# Changes to a minibinder against GldC

The binder covered an exposed β-strand near the N-terminus of the bacterial gliding motility protein GldC, the loop following that strand, and a largely hydrophobic patch on two further strands. The binder was 71 residues long. All structures and binding effects described here came from computational prediction, and none was measured in the laboratory.

Target sequence: MSRKAEIKMIVDLDEDNVPTRIEWEASEGQESGPILCESMMLSVWDSKNKTTAAIDLWIKDTTIDDINIYFYQVIHKMADTYLKATKNSEISNSIHEFGESFGTSLGILKRSTQ

Starting binder: SDDFDREKIIPLSDNSRLVIRIIRRGNRLEITLSFINKDGDEYLRIIIEFYGSDLDRLIDDYIFFEFFRSN

Modelled complex:
Amino acid sequence: MSRKAEIKMIVDLDEDNVPTRIEWEASEGQESGPILCESMMLSVWDSKNKTTAAIDLWIKDTTIDDINIYFYQVIHKMADTYLKATKNSEISNSIHEFGESFGTSLGILKRSTQ
Amino acid sequence: SDDFDREKIIPLSDNSRLVIRIIRRGNRLEITLSFINKDGDEYLRIIIEFYGSDLDRLIDDYIFFEFFRSN
């Protein structure tokens, strides 16, 4: 019988429906139990309808600085995934270039001292 | 009174499928994504549980499942 992988996420909400806690656990992870996270993005492609379904969450206490770093990293990960999926290095590099501009504009990346 | 159990089957290439199920029971909303291969075996399941008192606004604010909104 083939082995099933499972990822379970539990999201606690406050009275304004703002996430306050996100934990996740994978069935084949370490014995440490659930892991806290502050942000997540889940996207799935519906090829029949040509639409993307998504669940995007972040907790109340995450900082704007952490959100900026998270998005910076997600942008670069998207470029890498796009390259792997399409082998289109021109577009992948364009996405990386935007990611670098994003990081520089937001102060995530060290600017060269002239 | 606002409990429900809805699902959508998204056929994928190679005869595999993704089944998305949304269940609301009181203060709990559960979204399950079941990835099922061409032989009918579920090989990955992602479960996201939300606990809160106003879960209708949660669906509107954070969950972008256009195909469930048409119901």

At the start, the binder's fourth strand, from Tyr43 to Tyr51, paired through backbone hydrogen bonds with the target strand running from Ala5 to Leu13. The binder's helix lay against target Ala53, Ala54 and Ile55. Each trial was made on, and compared with, the best design so far, called the parent sequence.

Trial 1. I47F was predicted to bind worse than the parent sequence. Binder Ile47 had rested against target Glu6 and Lys8 while its backbone paired with Ile7 and Met9. With phenylalanine, the binder could not be placed reliably. A compact, β-branched side chain probably suited the middle of the paired strand better than a bulky ring.

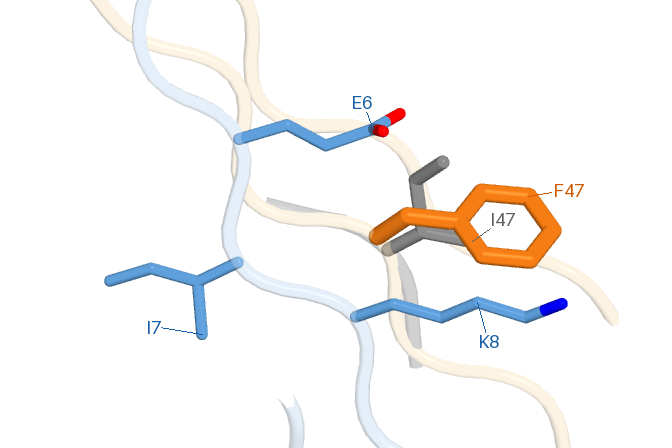
I47F beside target Glu6, Ile7 and Lys8, with the old side chain in gray, the new one in orange and target residues in blue. These views use one predicted model apiece and draw its polar contacts as dashes; a bond that most other predictions lack is treated as absent in the text.

Trial 2. The predicted effect of R45I was negative. Binder Arg45 had formed a salt bridge with target Glu6 and backbone bonds with Ala5 and Ile7, although it lay near the like charge of target Lys4. The variant had no dependable binding arrangement. Isoleucine favors strands, so the loss of the long, positive side chain was the likelier cause.

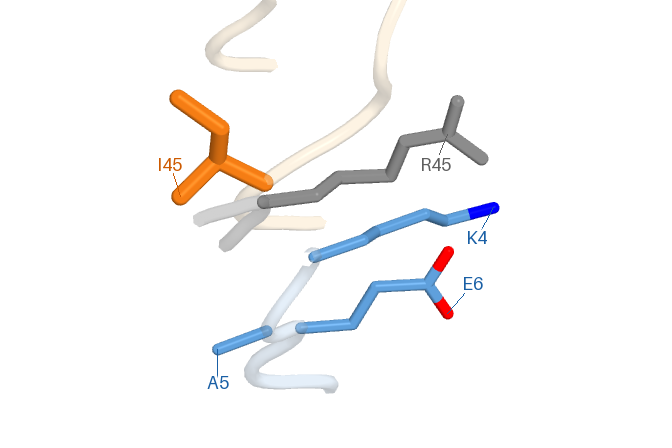
R45I beside target Lys4, Ala5 and Glu6.

Trial 3. E49P scored below the parent sequence. Binder Glu49 had made a salt bridge with target Lys8 and backbone bonds with Met9 and Val11, whereas the proline variant's position was uncertain. Proline lacks both the charge and the backbone amide hydrogen, so it probably interrupted the strand pairing.

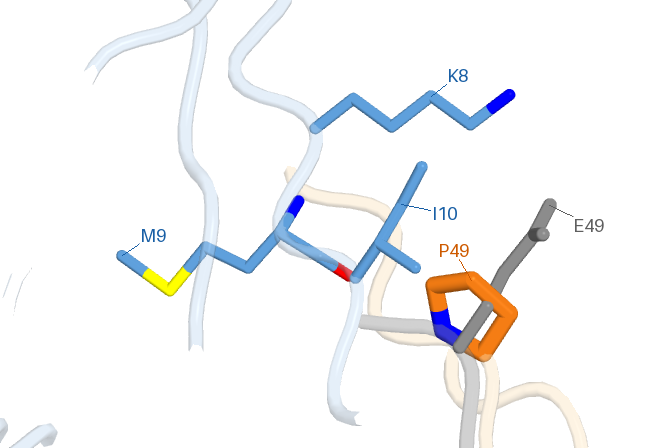
E49P beside target Lys8, Met9 and Ile10.

Trial 4. F64H left the modelled interaction about the same. In the binder's helix, histidine touched target Ala54 and kept the backbone hydrogen bond to it, as phenylalanine had. That contact apparently did not require a fully hydrophobic ring. The change was not kept.

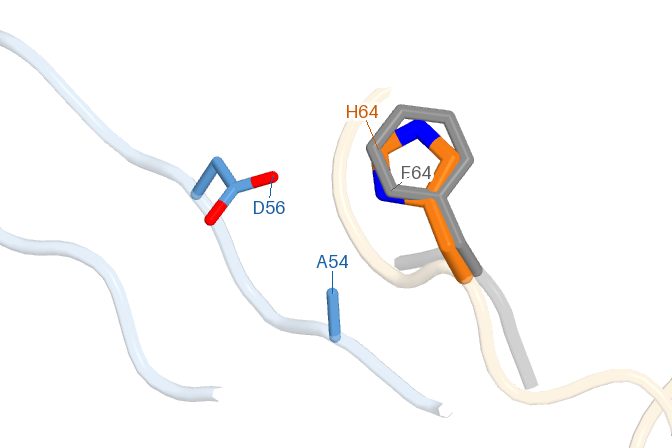
F64H near target Ala54 and Asp56.

Trial 5. L44M scored about level with the parent sequence and was set aside. Binder Leu44 had leaned on target Ala5, and the longer methionine reached Ile7 as well. Either hydrophobic side chain seemed to fit, with no evident benefit from the extra reach.

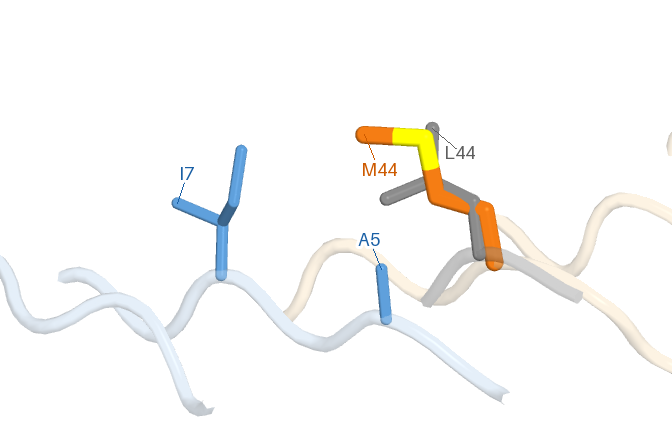
L44M near target Ala5 and Ile7.

Trial 6. The predicted effect of Y43V was neutral, and tyrosine stayed. Both residues bonded to target Ala5 through the backbone, which may explain why the ring was dispensable. Binder Asp41 also gained a hydrogen bond to target Ser2, without apparent advantage.

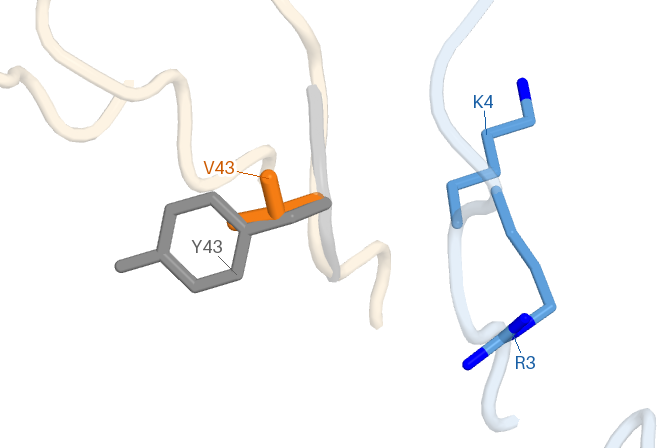
Y43V near target Arg3 and Lys4.

Trial 7. I63L was predicted to bind about as well as the parent sequence and was not adopted. Both isomers sat against target Ile55, suggesting that this helix position tolerated either branching pattern. The bond from binder Asp41 to target Ser2 appeared again.

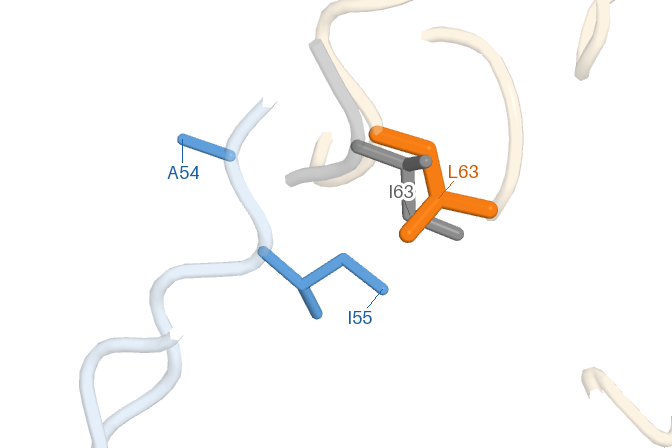
I63L beside target Ala54 and Ile55.

Trial 8. With R57D the modelled interaction got stronger, and the change entered the parent sequence. Both arginine and aspartate only grazed target Asn17, so the contacts did not explain the gain. Aspartate is often favorable near the start of a helix and may have steadied the binder itself.

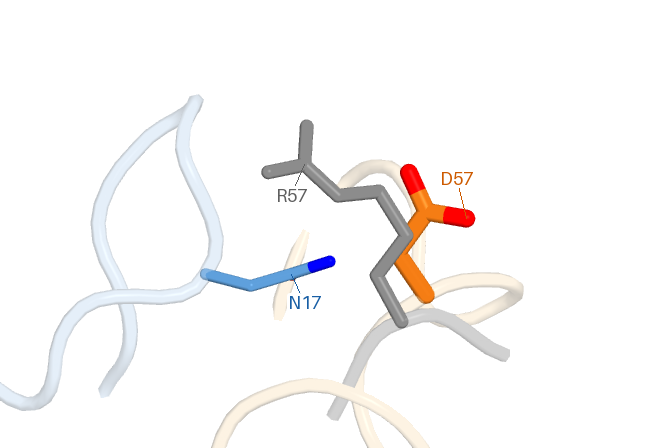
R57D near target Asn17.

Trial 9. E49K/L58K/F67W was inferior by the score. Binder Lys49 kept the backbone pairing but lost the salt bridge to target Lys8. Binder Lys58 gave up leucine's contact with target Leu13 and only brushed Asn17. Binder Trp67 touched target Ala54 and Ile55, where phenylalanine had covered Val44, Ala53 and Ile55. A salt bridge from binder Lys8 to target Asp46 also disappeared. The charge reversal was a plausible cause, but no change was isolated.

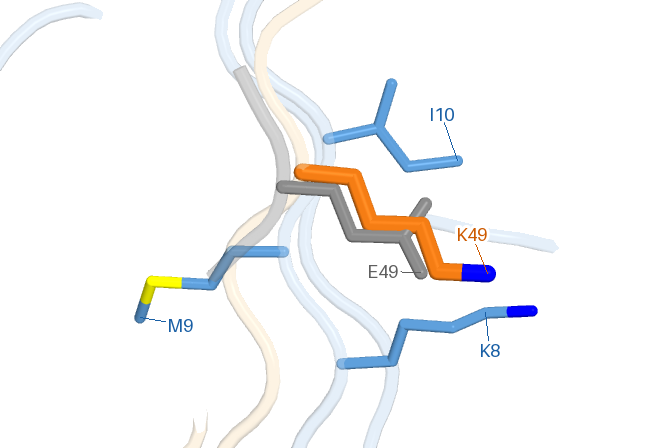
E49K, one of this trial's changes, beside target Lys8, Met9 and Ile10.

Trial 10. E49P, now on the parent sequence carrying Asp57, was predicted to bind far worse. Binder Glu49 had still held its salt bridge to target Lys8 and its backbone bonds, and proline again left no trustworthy placement. The repeat supported the inference that the paired strand could not accommodate proline here.

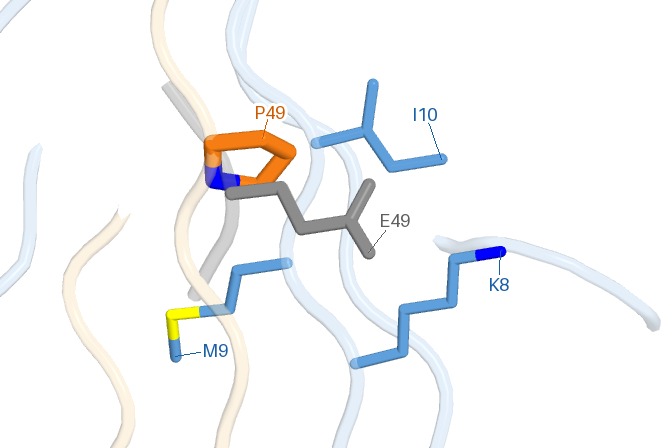
E49P with target Lys8, Met9 and Ile10.

Trial 11. L44K scored far below the parent sequence. Binder Leu44 had contacted target Ala5, but with lysine the complex could not be modelled with confidence. Since methionine had been tolerated, the likely problem was a charge placed beside the nonpolar target residues Ala5 and Ile7.

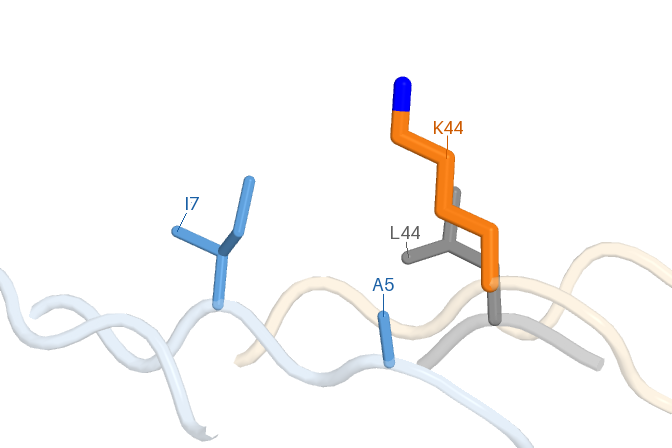
L44K beside target Ala5 and Ile7.

Trial 12. Y62F was superior by the score and was carried forward. Binder Tyr62 had lain against target Pro19, whereas phenylalanine lay against Ile55. Binder Ile46 gained contact with target Leu42 and binder Glu66 bonded to the backbone of target Ala54, while binder Ile31 left target Ile55. The gain may have come from this reseating on the hydrophobic patch more than from losing the hydroxyl as such.

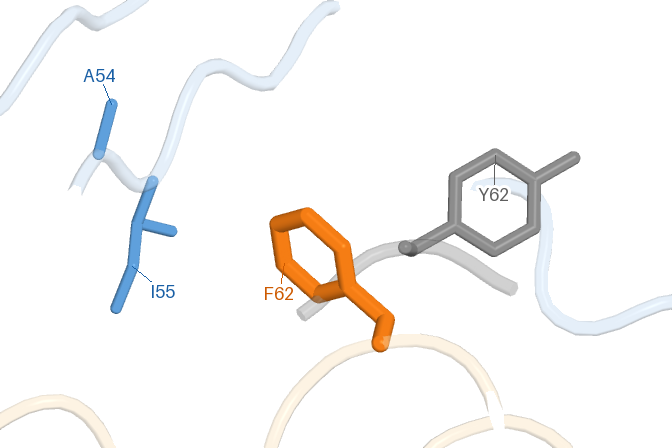
Y62F near target Ala54 and Ile55, with the old binder laid onto the new pose.

Trial 13. The predicted effect of D54N was positive, and it joined the parent sequence. This binder loop residue kept its backbone hydrogen bond to target Asn17 and added a bond to the backbone of target Glu15. Asparagine can donate a hydrogen bond where aspartate cannot, and removing a negative charge near that acidic loop may also have helped.

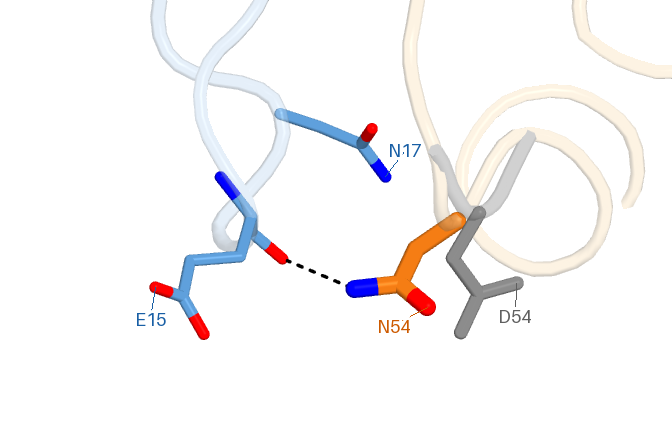
D54N beside target Glu15 and Asn17.

Trial 14. I10T/L58K/F62Y was predicted to bind better and became the parent sequence. Binder Thr10 touched target Asp46 as isoleucine had, and Lys58 made no lasting contact in place of leucine's marginal ones. The restored Tyr62 stayed on target Ile55 and bonded to the backbone of Ala54, so tyrosine seemed to suit this seating too. Binder Asp56, Ile59 and Ile63 gained contacts with target Asn17, Leu13 and Ile55, respectively, although binder Asn54 lost its bond to target Glu15. This trial alone could not apportion the credit.

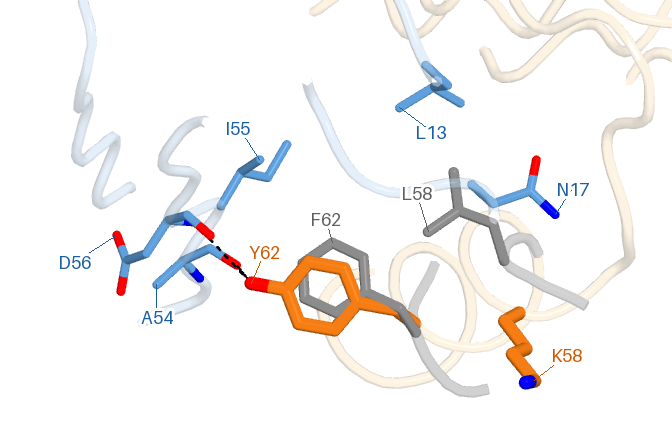
F62Y and L58K with target Leu13, Asn17, Ala54, Ile55 and Asp56.

Trial 15. The modelled interaction got weaker with E66I. Binder Glu66 had rested on target Ala54 and bonded to its backbone, while isoleucine only skimmed Ala53 and Ala54. Binder Tyr62 lost its hydrogen bond too, and both it and Ile63 came away from target Ile55. The polar side chain probably helped hold the helix in place.

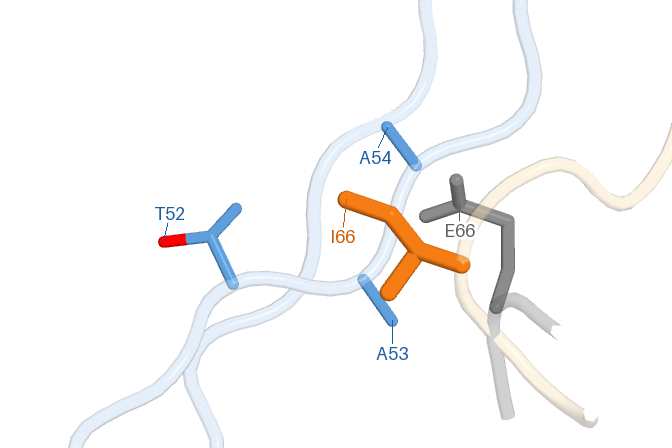
E66I near target Thr52, Ala53 and Ala54.

Trial 16. R45D had a strongly negative predicted effect. Binder Arg45 had touched target Lys4 and paired with Ala5 and Ile7, but aspartate held no steady contact and the binder shifted. Although an acid might have attracted target Lys4, aspartate's poor fit in strands and repulsion from target Glu6 probably mattered more.

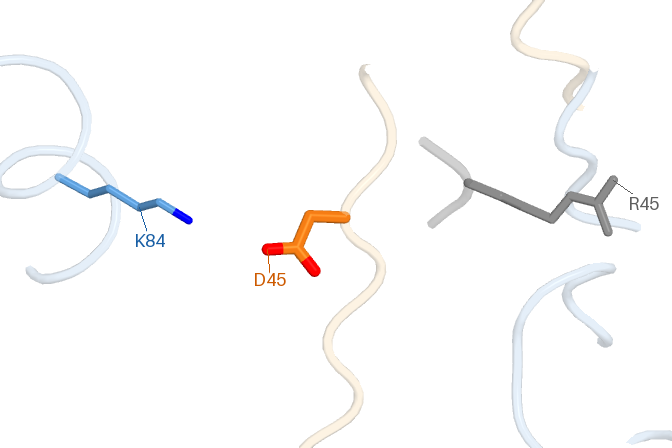
R45D with target Lys84, the old binder being laid onto the new pose.

Trial 17. T10I scored below the parent sequence, so threonine stayed. Both residues contacted target Asp46, where a small polar group was plausibly the better neighbor for a carboxylate. With isoleucine, binder Leu18 and Leu33 gained contacts with target Val44 and Leu42, but binder Tyr62 lost its hold on target Ala54 and Ile55. This single reversal suggested that Thr10 had contributed to the gain in trial 14.

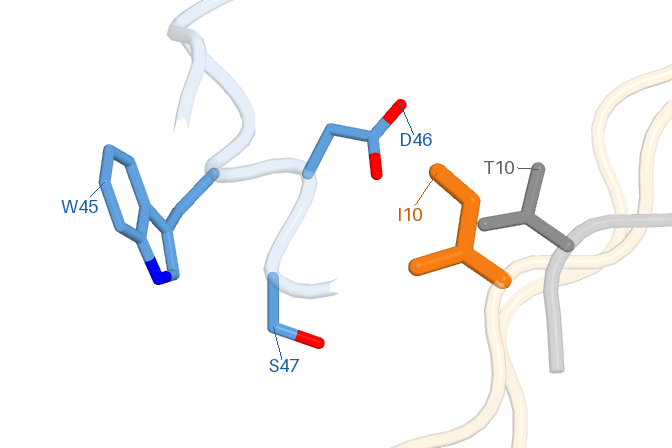
T10I beside target Trp45, Asp46 and Ser47.

The best design was the one from trial 14, which differed from the start by I10T/D54N/R57D/L58K. It was predicted to bind far better than the starting binder, and its interface was modelled with confidence.

Final binder: SDDFDREKITPLSDNSRLVIRIIRRGNRLEITLSFINKDGDEYLRIIIEFYGSNLDDKIDDYIFFEFFRSN

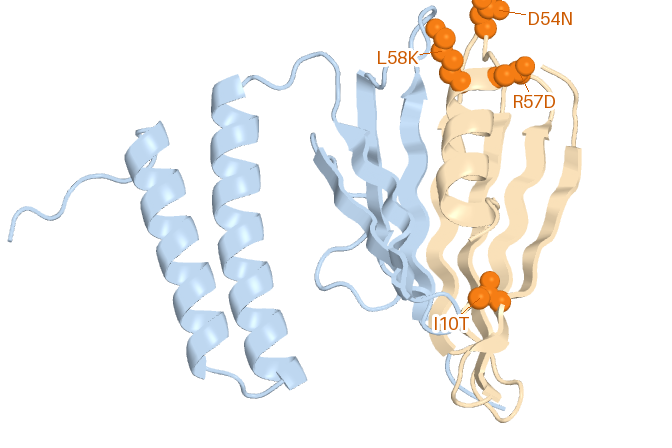
The whole final complex, with the target in pale blue, the binder in pale orange and side chains that differ from the start as orange spheres.

Overall, the predictions favored an unbroken binder strand from position 43 to 51, paired with target Ala5 to Leu13. Along it they favored leucine or methionine at 44, arginine at 45, isoleucine at 47 and glutamate at 49, facing target Lys8. Position 43 accepted either tyrosine or valine.

Against target Ala53 to Ile55, they favored a binder helix with an aromatic ring at 62, an aliphatic side chain at 63 and hydrogen-bonding glutamate at 66. At the margins they preferred polar binder residues: threonine at 10, asparagine at 54 and aspartate at 57. They argued against proline at 49, lysine at 44, phenylalanine at 47, aspartate or isoleucine at 45, and isoleucine at 10 or 66.